# Shaping a minibinder for an iron-sulfur flavoprotein

The target is an iron-sulfur flavoprotein.

Target sequence: MKIMVITSSPNKEGLTASCGEAAKRGIEKGNGEAVMVRLNDLNILRCEACDQGWGICRQEDRCKLEDDFEKVHEAMGEADGYVVVTPVYWGEMSESAKAFFDRLRRCEAKFSSDERNKIQNKPFICVAAAGGSGNGTLTCLTGMERLFFHLNRRDYKNITKFDYIGVTRRNKSYMLDAIEAGALKMAKGE

Starting binder sequence: MSPKLIIEFDDGEKLSFPADKLSKEDVKELFEAAKEAVKSMGEEDGMDENDIAVMIFNFLIDKGLSVSQAKRIAERLLELLKENPGAEAIVSDN

Backbone model:
């Protein structure tokens, strides 16, 4: 299976990166292919809410903006599952993660019931990585759940394919193992 | 209508868990792990309250609880154990 690992920290060597590497190890142990994406290395512009939300992205699975978003979104269509890792910034996801998901939510929010979202019915592992005190980690995970519920609004029952993991400094070793194990299961199609 | 598993603390406080997601053994394992973690708070290598809340949350998520259920239970279990770190409890069906 091909699994995309999306990390959303400016820090290439921090806790977020460690979580991404744990996912990669699990995917490779499951004989999967890990596609590593560092959002902060990409040029992903903010959503412009074109035509008060009635723009082209509601009719098609594309955004009008010419940046790095489209190549990532096309690659998501080719993946079988996803691991998303964000640092916890005051109880919320990082700016780069939020900007990316604002774009993704528009491109995945088609009206037609016959449309096929690129991420529909695919599993997610959602990781909130708190490098400091750990305060706000559960709040961040709650916000992620709310966001991802909207990404799959037509079939709320598929939300059970979304796993949520908190990582703090003191539980890091156990939770890196849990990320690796979850990614292994995902790579096996479990 | 679904059965519940209940931790009843020796001070009379109760906390319920969905029996369709968790076994008595799961709840007992979680209770003992959380109790041990709270008892070690303040030690050099011990977890603090945010670490413990996330540990409880992650355990419950792994058993299939929703984020809202897991957060609510994790926060309540931690609160009860902080108030009485030496608590004894009985796990029962309801």
């Amino acid at each position: 299976m091909k699994i995309m690992v999306i990390t959303s920290s400016p820090n290439k060597e921090g806790l977020t990166a460690s979580c991404g590497e744990a996912a990669k190890r699990g995917i490779e142990k499951g004989n999967g292919e890990a596609v590593m994406v560092r959002l902060n290395d990409l040029n992903i512009l903010r959503c412009e809410a074109c035509d008060q939300g009635w723009g082209i992205c509601r009719q098609e699975d594309r955004c009008k903006l010419e940046d790095d978003f489209e190549k990532v979104h096309e690659a998501m269509g080719e993946a079988d599952g996803y691991v998303v890792v964000t640092p916890v910034y005051w109880g919320e996801m990082s700016e780069s993660a939020k900007a990316f998901f604002d774009r993704l939510r528009r491109c995945e929010a088609k009206f037609s019931s016959d449309e096929r979202n690129k991420i529909q019915n695919k599993p997610f592992i959602c990781v909130a990585a708190a490098g400091g005190s750990g305060n706000g980690t559960l709040t961040c995970l709650t916000g992620m759940e709310r966001l991802f519920f909207h990404l799959n609004r037509r079939d709320y029952k598929n939300i059970t394919k979304f796993d949520y993991i908190g990582v703090t400094r003191r539980n890091k070793s156990y939770m890196l193992d849990a990320i690796e194990a979850g990614a292994l299961k995902m790579a096996k199609g479990e | 209508m679904s059965p519940k598993l209940i931790i009843e603390f020796d001070d009379g406080e109760k906390l319920s868990f969905p029996a369709d997601k968790l076994s008595k053994e799961d709840v007992k394992e979680l209770f003992e792990a959380a109790k041990e973690a709270v008892k070690s708070m303040g030690e050099e290598d011990g977890m603090d309250e945010n670490d413990i809340a996330v540990m409880i949350f992650n355990f419950l998520i792994d058993k299939g609880l929703s984020v809202s259920q897991a957060k609510r239970i994790a926060e309540r279990l931690l609160e009860l154990l902080k108030e009485n770190p030496g608590a004894e409890a009985i796990v029962s069906d309801n």

All structures and binding outcomes here come from computation, and none has been measured.

## Binder helices 2 and 3

Problem: If the parent sequence, initially the starting binder, acquires N50L, which way does binding move?

Solution: Sharply downward, by prediction. Binder Asn50, in helix 2, hydrogen-bonds to the backbone of target Ser133 and rests against Gly134 and Asn135 in the same loop. Leucine's side chain cannot make that bond, which may explain why no reliable binding arrangement emerges.

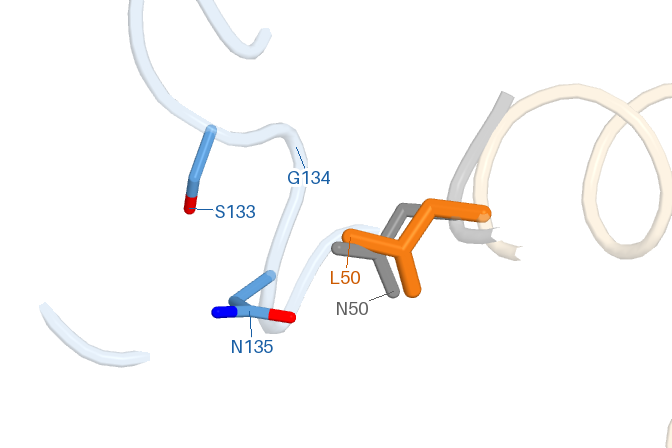
N50L beside target Ser133, Gly134 and Asn135, with the old side chain gray, the new one orange and target residues blue. Here and below, any dashes link polar atoms that lie close in one sampled model; the text follows the consensus of the predictions, so the two can differ.

Problem: Is D51E with V67S and K71F an upgrade over the parent sequence?

Solution: No, it is a large predicted downgrade. Binder Asp51 hydrogen-bonds to target Thr168 and the Arg170 backbone. In helix 3, Val67 nestles among target Leu141, Thr142, Glu145 and Tyr164, while Lys71 meets target Leu138. The design's placement is uncertain, and the blame cannot be divided here.

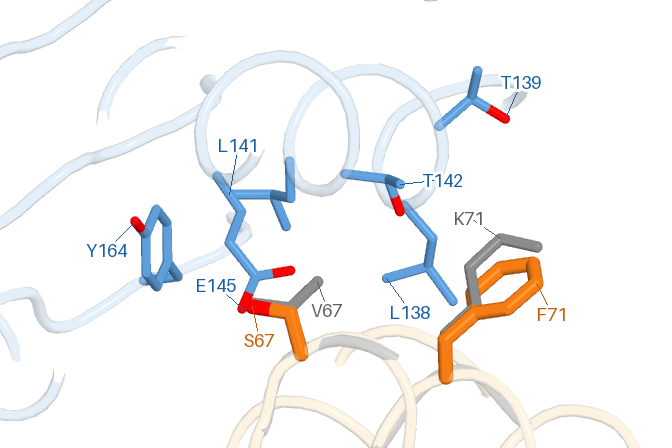
K71F and V67S overlaid on the earlier pose, near target Leu138, Leu141, Glu145 and Tyr164.

Problem: Your budget covers only designs that improve binding. Does A53I with F57L and S66K qualify?

Solution: It doesn't; predicted binding plunges. Binder Phe57 lies against target Leu138, Leu141 and Tyr164, whereas binder Ala53 and Ser66 only graze target Leu138 and Glu145, respectively. Losing the ring may cost hydrophobic contact, but three swaps and no dependable structure leave the cause open.

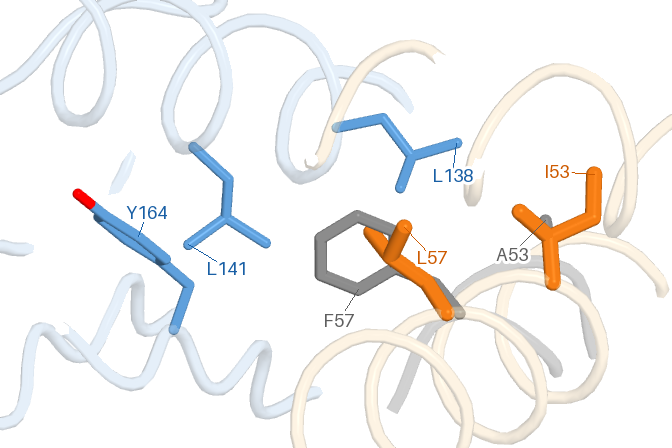
F57L and A53I with target Leu138, Leu141 and Tyr164.

Problem: How would you summarise the binding consequence of A53F?

Solution: Greatly reduced binding is expected. Ala53 in helix 2 just brushes target Leu138, and with phenylalanine the binder no longer docks convincingly. A light contact need not mean there is room for a ring.

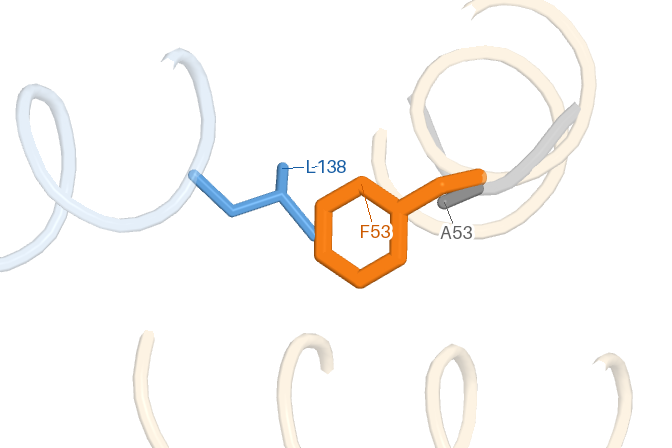
A53F overlaid on the earlier pose beside target Leu138.

Problem: Does V54E leave binding intact?

Solution: No, it severely impairs modelled binding. Val54 in helix 2 sits among target Thr137, Leu138, Gly166 and Thr168. Glutamate yields no trustworthy complex, plausibly because it would bury a charge.

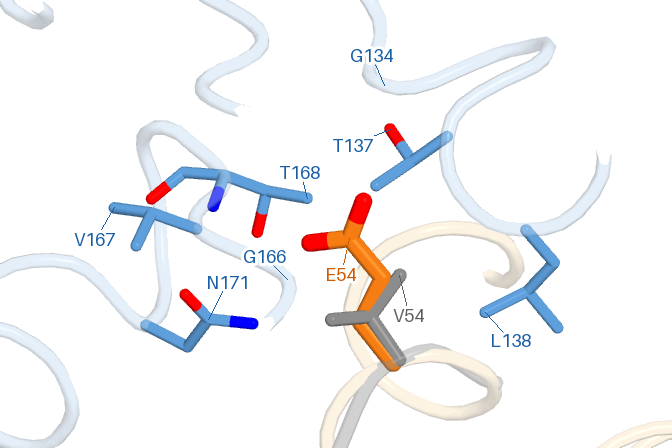
V54E overlaid on the earlier pose among target Thr137, Leu138, Gly166 and Thr168.

Problem: If the parent sequence acquires K71F alone, where does binding go?

Solution: Far downward, the prediction says. Binder Lys71 leans on target Leu138, while the phenylalanine design finds no clear seat. Lysine's flexible chain may cover the leucine and leave its charge in water, which a rigid ring cannot imitate.

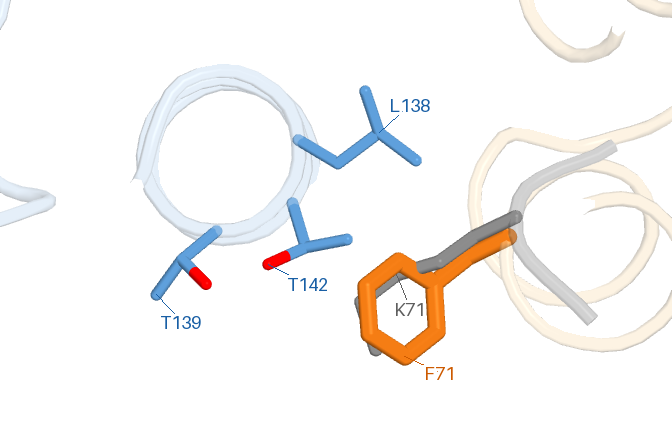
K71F near target Leu138, Thr139 and Thr142.

Problem: Is V54Y an upgrade for binding?

Solution: No, it is a steep computed downgrade. No reliable arrangement replaces binder Val54's fit between target Leu138 and Thr168. Tyrosine and glutamate both exceed valine in size and polarity, suggesting that this site prefers something compact and nonpolar.

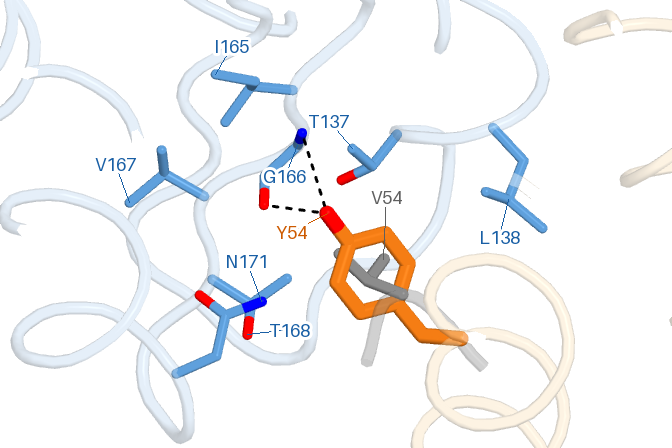
V54Y among target Thr137, Leu138, Gly166 and Thr168.

Problem: If only improvements earn a place, does F57Y qualify?

Solution: It doesn't; predicted binding is about flat. Binder Tyr57 keeps the ring's contacts with target Leu138, Leu141 and Tyr164 and adds a hydrogen bond to the Tyr164 backbone. Binder Val54 loses touch with target Leu138, perhaps offsetting that bond. The parent sequence is still the starting binder.

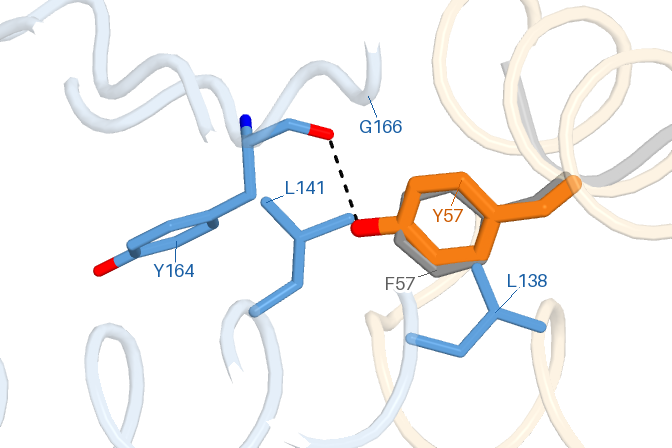
F57Y with target Leu138, Leu141, Tyr164 and Gly166.

## The ends of helix 2 and the adjoining loops

Problem: What is the binding consequence of G46A?

Solution: Enhanced binding is predicted. Gly46, in a binder loop, hardly reaches target Arg170, but Ala46 hydrogen-bonds to it through its own backbone. Alanine is less flexible and may steady the loop in a suitable shape. Although binder Val54 loses its contact with target Leu138, G46A joins the parent sequence.

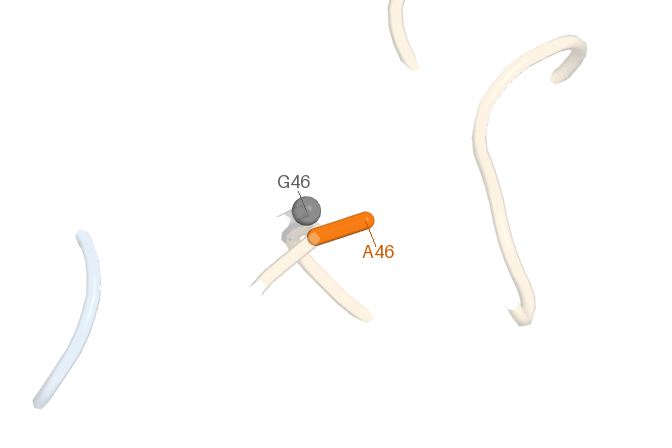
G46A, with no target residue near enough to be drawn.

Problem: Does D51E leave the new parent's binding intact?

Solution: No, it impairs computed binding. Binder Asp51 now has a salt bridge to target Arg170, a hydrogen bond to Thr168 and, through its own backbone, another to Asn171. Glutamate keeps the charge but leaves the docking uncertain, so its extra length may fit poorly in this particular sequence.

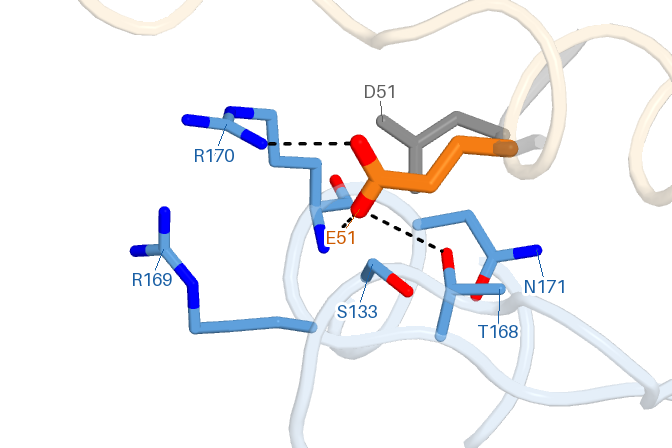
D51E near target Thr168, Arg170 and Asn171.

Problem: Suppose the parent sequence takes D51E, S66R and S68T together. Which way does binding move?

Solution: Steeply downward in the model. Binder Ser66, in a loop, and Ser68, in helix 3, only skim target Glu145. Replacing both fails to rescue Glu51, and no dependable structure shows why.

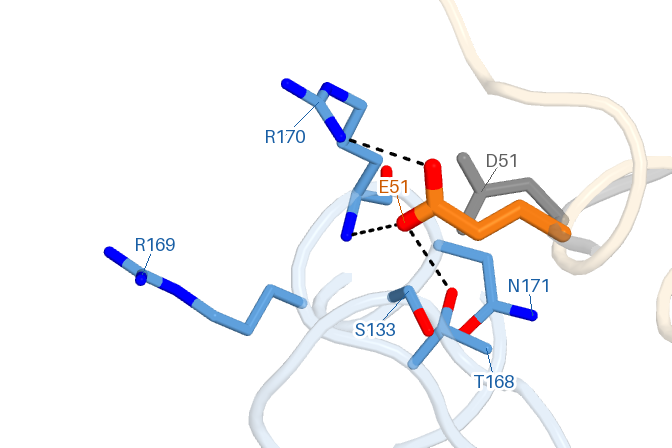
D51E in this design, near target Ser133, Thr168 and Arg170.

Problem: Is I61W an upgrade over the parent sequence?

Solution: No, a major downgrade is expected. Ile61 in helix 2 makes only glancing contact with target Tyr164. Tryptophan leaves the binder without a convincing placement, perhaps because its bulk crowds that target strand.

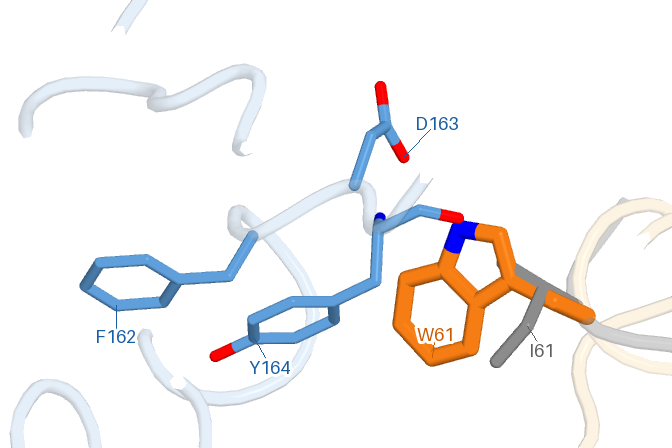
I61W beside target Phe162, Asp163 and Tyr164.

Problem: You can afford only swaps that improve binding. Does A46V qualify?

Solution: It doesn't; predicted binding falls heavily. Binder Ala46 offers its backbone to target Arg170, whereas the valine design has no settled position. Valine branches close to the backbone and may disfavor a loop shape that glycine permits and alanine encourages.

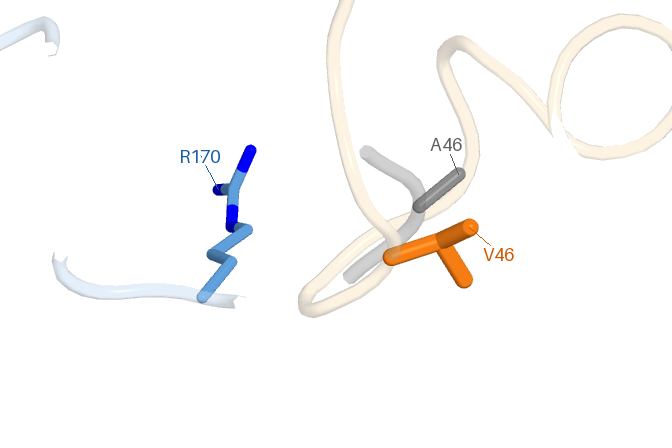
A46V beside target Arg170.

Problem: How would you sum up the effect of D51E with I61A and S66R?

Solution: Enhanced binding, by prediction. Binder Glu51 keeps the hydrogen bond to target Thr168 and the salt bridge to Arg170. It also presses against Thr168 and bonds to the Arg170 backbone, though the Asn171 bond goes. Binder Arg66 reaches target Ile159, while Ala61, like isoleucine, scarcely meets target Tyr164. Elsewhere, binder Val54 and Phe57 regain contact with target Leu138 and Tyr164, respectively, and binder Asn50 loses its bond to target Ser133.

D51E and S66R fare badly alongside S68T, so trimming position 61 or keeping Ser68 may let them fit, but no swap earns the credit alone. All three enter the parent sequence.

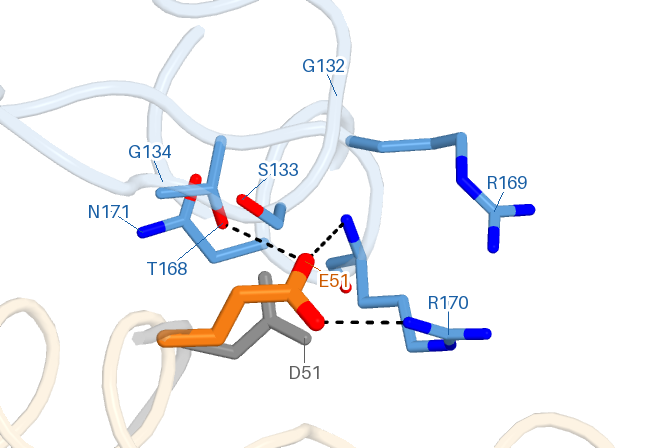
D51E with target Ser133, Thr168, Arg169 and Arg170.

## Around target Ser133, Tyr164 and Arg170

Problem: Does D48T with A53L and N58Q leave binding intact?

Solution: No, it badly impairs predicted binding. Binder Leu53 now rests on target Leu138, and Gln58 keeps Asn58's hydrogen bond to the target Gly166 backbone while adding one to the Tyr164 backbone. However, binder Thr48 loosens Asp48's contact with target Ser133, and binder Glu51 loses its hold on target Thr168 and the Arg170 backbone. These losses plausibly outweigh the gains.

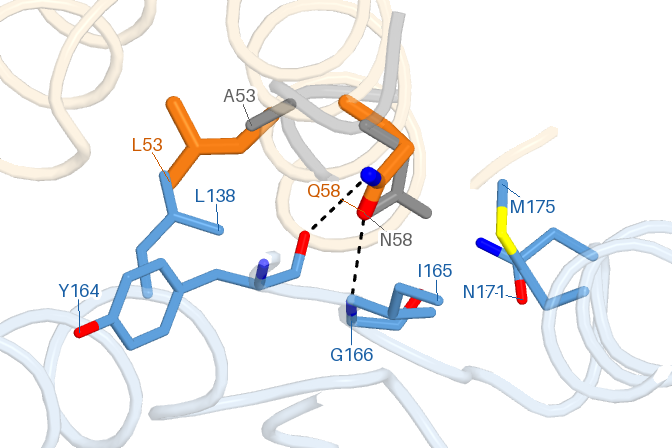
N58Q and A53L near target Leu138, Tyr164, Gly166 and Met175.

Problem: If the parent sequence acquires D45W, E51I and R66A, where does binding head?

Solution: Far downward, as modelled. Binder Ile51 touches target Thr168, Arg170 and Asn171 but lacks glutamate's hydrogen bonds and salt bridge. Trp45 loses Asp45's faint contact with target Arg170, and binder Ala66 gives up target Ile159. Binder Ala46's bond to that arginine also goes, although binder Asp48 gains a salt bridge to it. The lost polar contacts are a likely cause, but no swap is isolated.

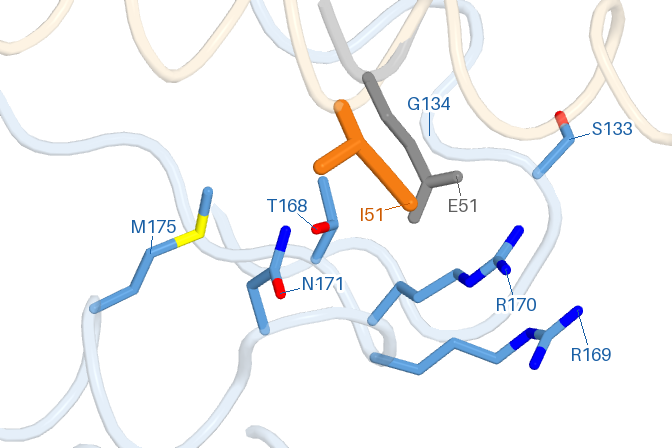
E51I near target Thr168, Arg170 and Asn171.

Problem: Is V67D an upgrade?

Solution: No, it is a large predicted downgrade. Binder Val67 fits against target Leu141, Thr142, Glu145 and Tyr164, with its backbone bonded to Glu145. Aspartate gives no credible complex, probably because it brings negative charge to a partly hydrophobic patch beside another acid.

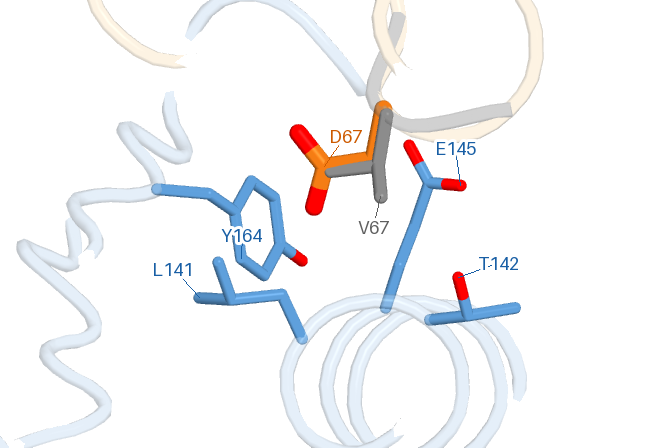
V67D overlaid on the earlier pose among target Leu141, Thr142, Glu145 and Tyr164.

Problem: With a budget reserved for improvements, does D48N qualify?

Solution: It qualifies; predicted binding goes up. Asp48 in the binder loop merely rests against target Ser133, whereas Asn48 hydrogen-bonds to its backbone. An amide can donate a hydrogen bond where a carboxylate cannot, which may explain the gain. Binder Asn50 also recovers its bond to that backbone, and Glu51 gains one to the target Arg169 backbone. The swap is kept.

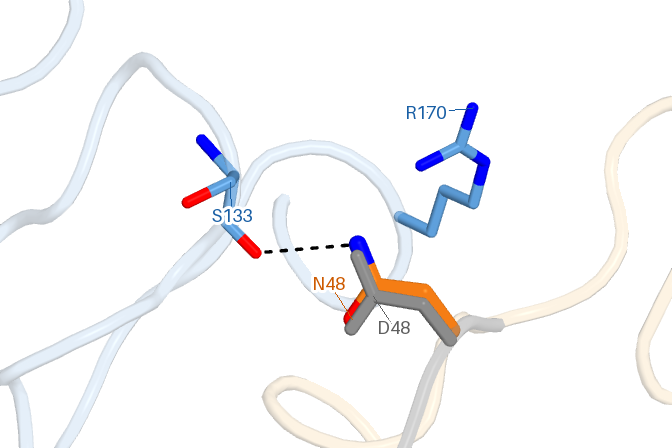
D48N with target Ser133 and Arg170.

## The whole interface

The best design carries G46A, D48N, D51E, I61A and S66R, and its predicted binding is far better than the starting binder's.

Final sequence: MSPKLIIEFDDGEKLSFPADKLSKEDVKELFEAAKEAVKSMGEEDAMNENEIAVMIFNFLADKGLRVSQAKRIAERLLELLKENPGAEAIVSDN

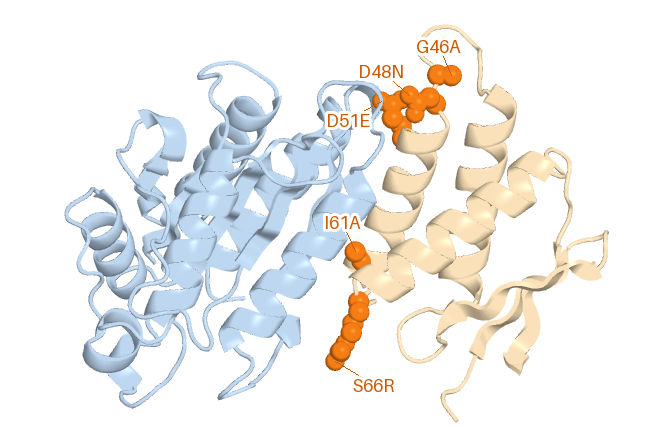
The final complex, with the target pale blue, the binder pale orange and side chains that differ from the start as orange spheres.

The predictions favor a nonpolar centre over target Leu138, Leu141 and Tyr164: compact valines at binder positions 54 and 67, and phenylalanine or tyrosine at 57, flanked by Lys71. Around it, they favor polar partners for the target's backbone, with binder Asn48 and Asn50 at target Ser133 and binder Asn58 at target Gly166. At target Arg170, they favor an alanine at binder position 46 and an acid at 51, where glutamate comes out ahead only alongside Ala61 and Arg66.

They disfavor acids at 54 or 67, large rings at 53, 54, 61 or 71, valine at 46 and leucine at 50. Lightly touching positions tend to prefer small side chains, and an added contact does not by itself mean better predicted binding.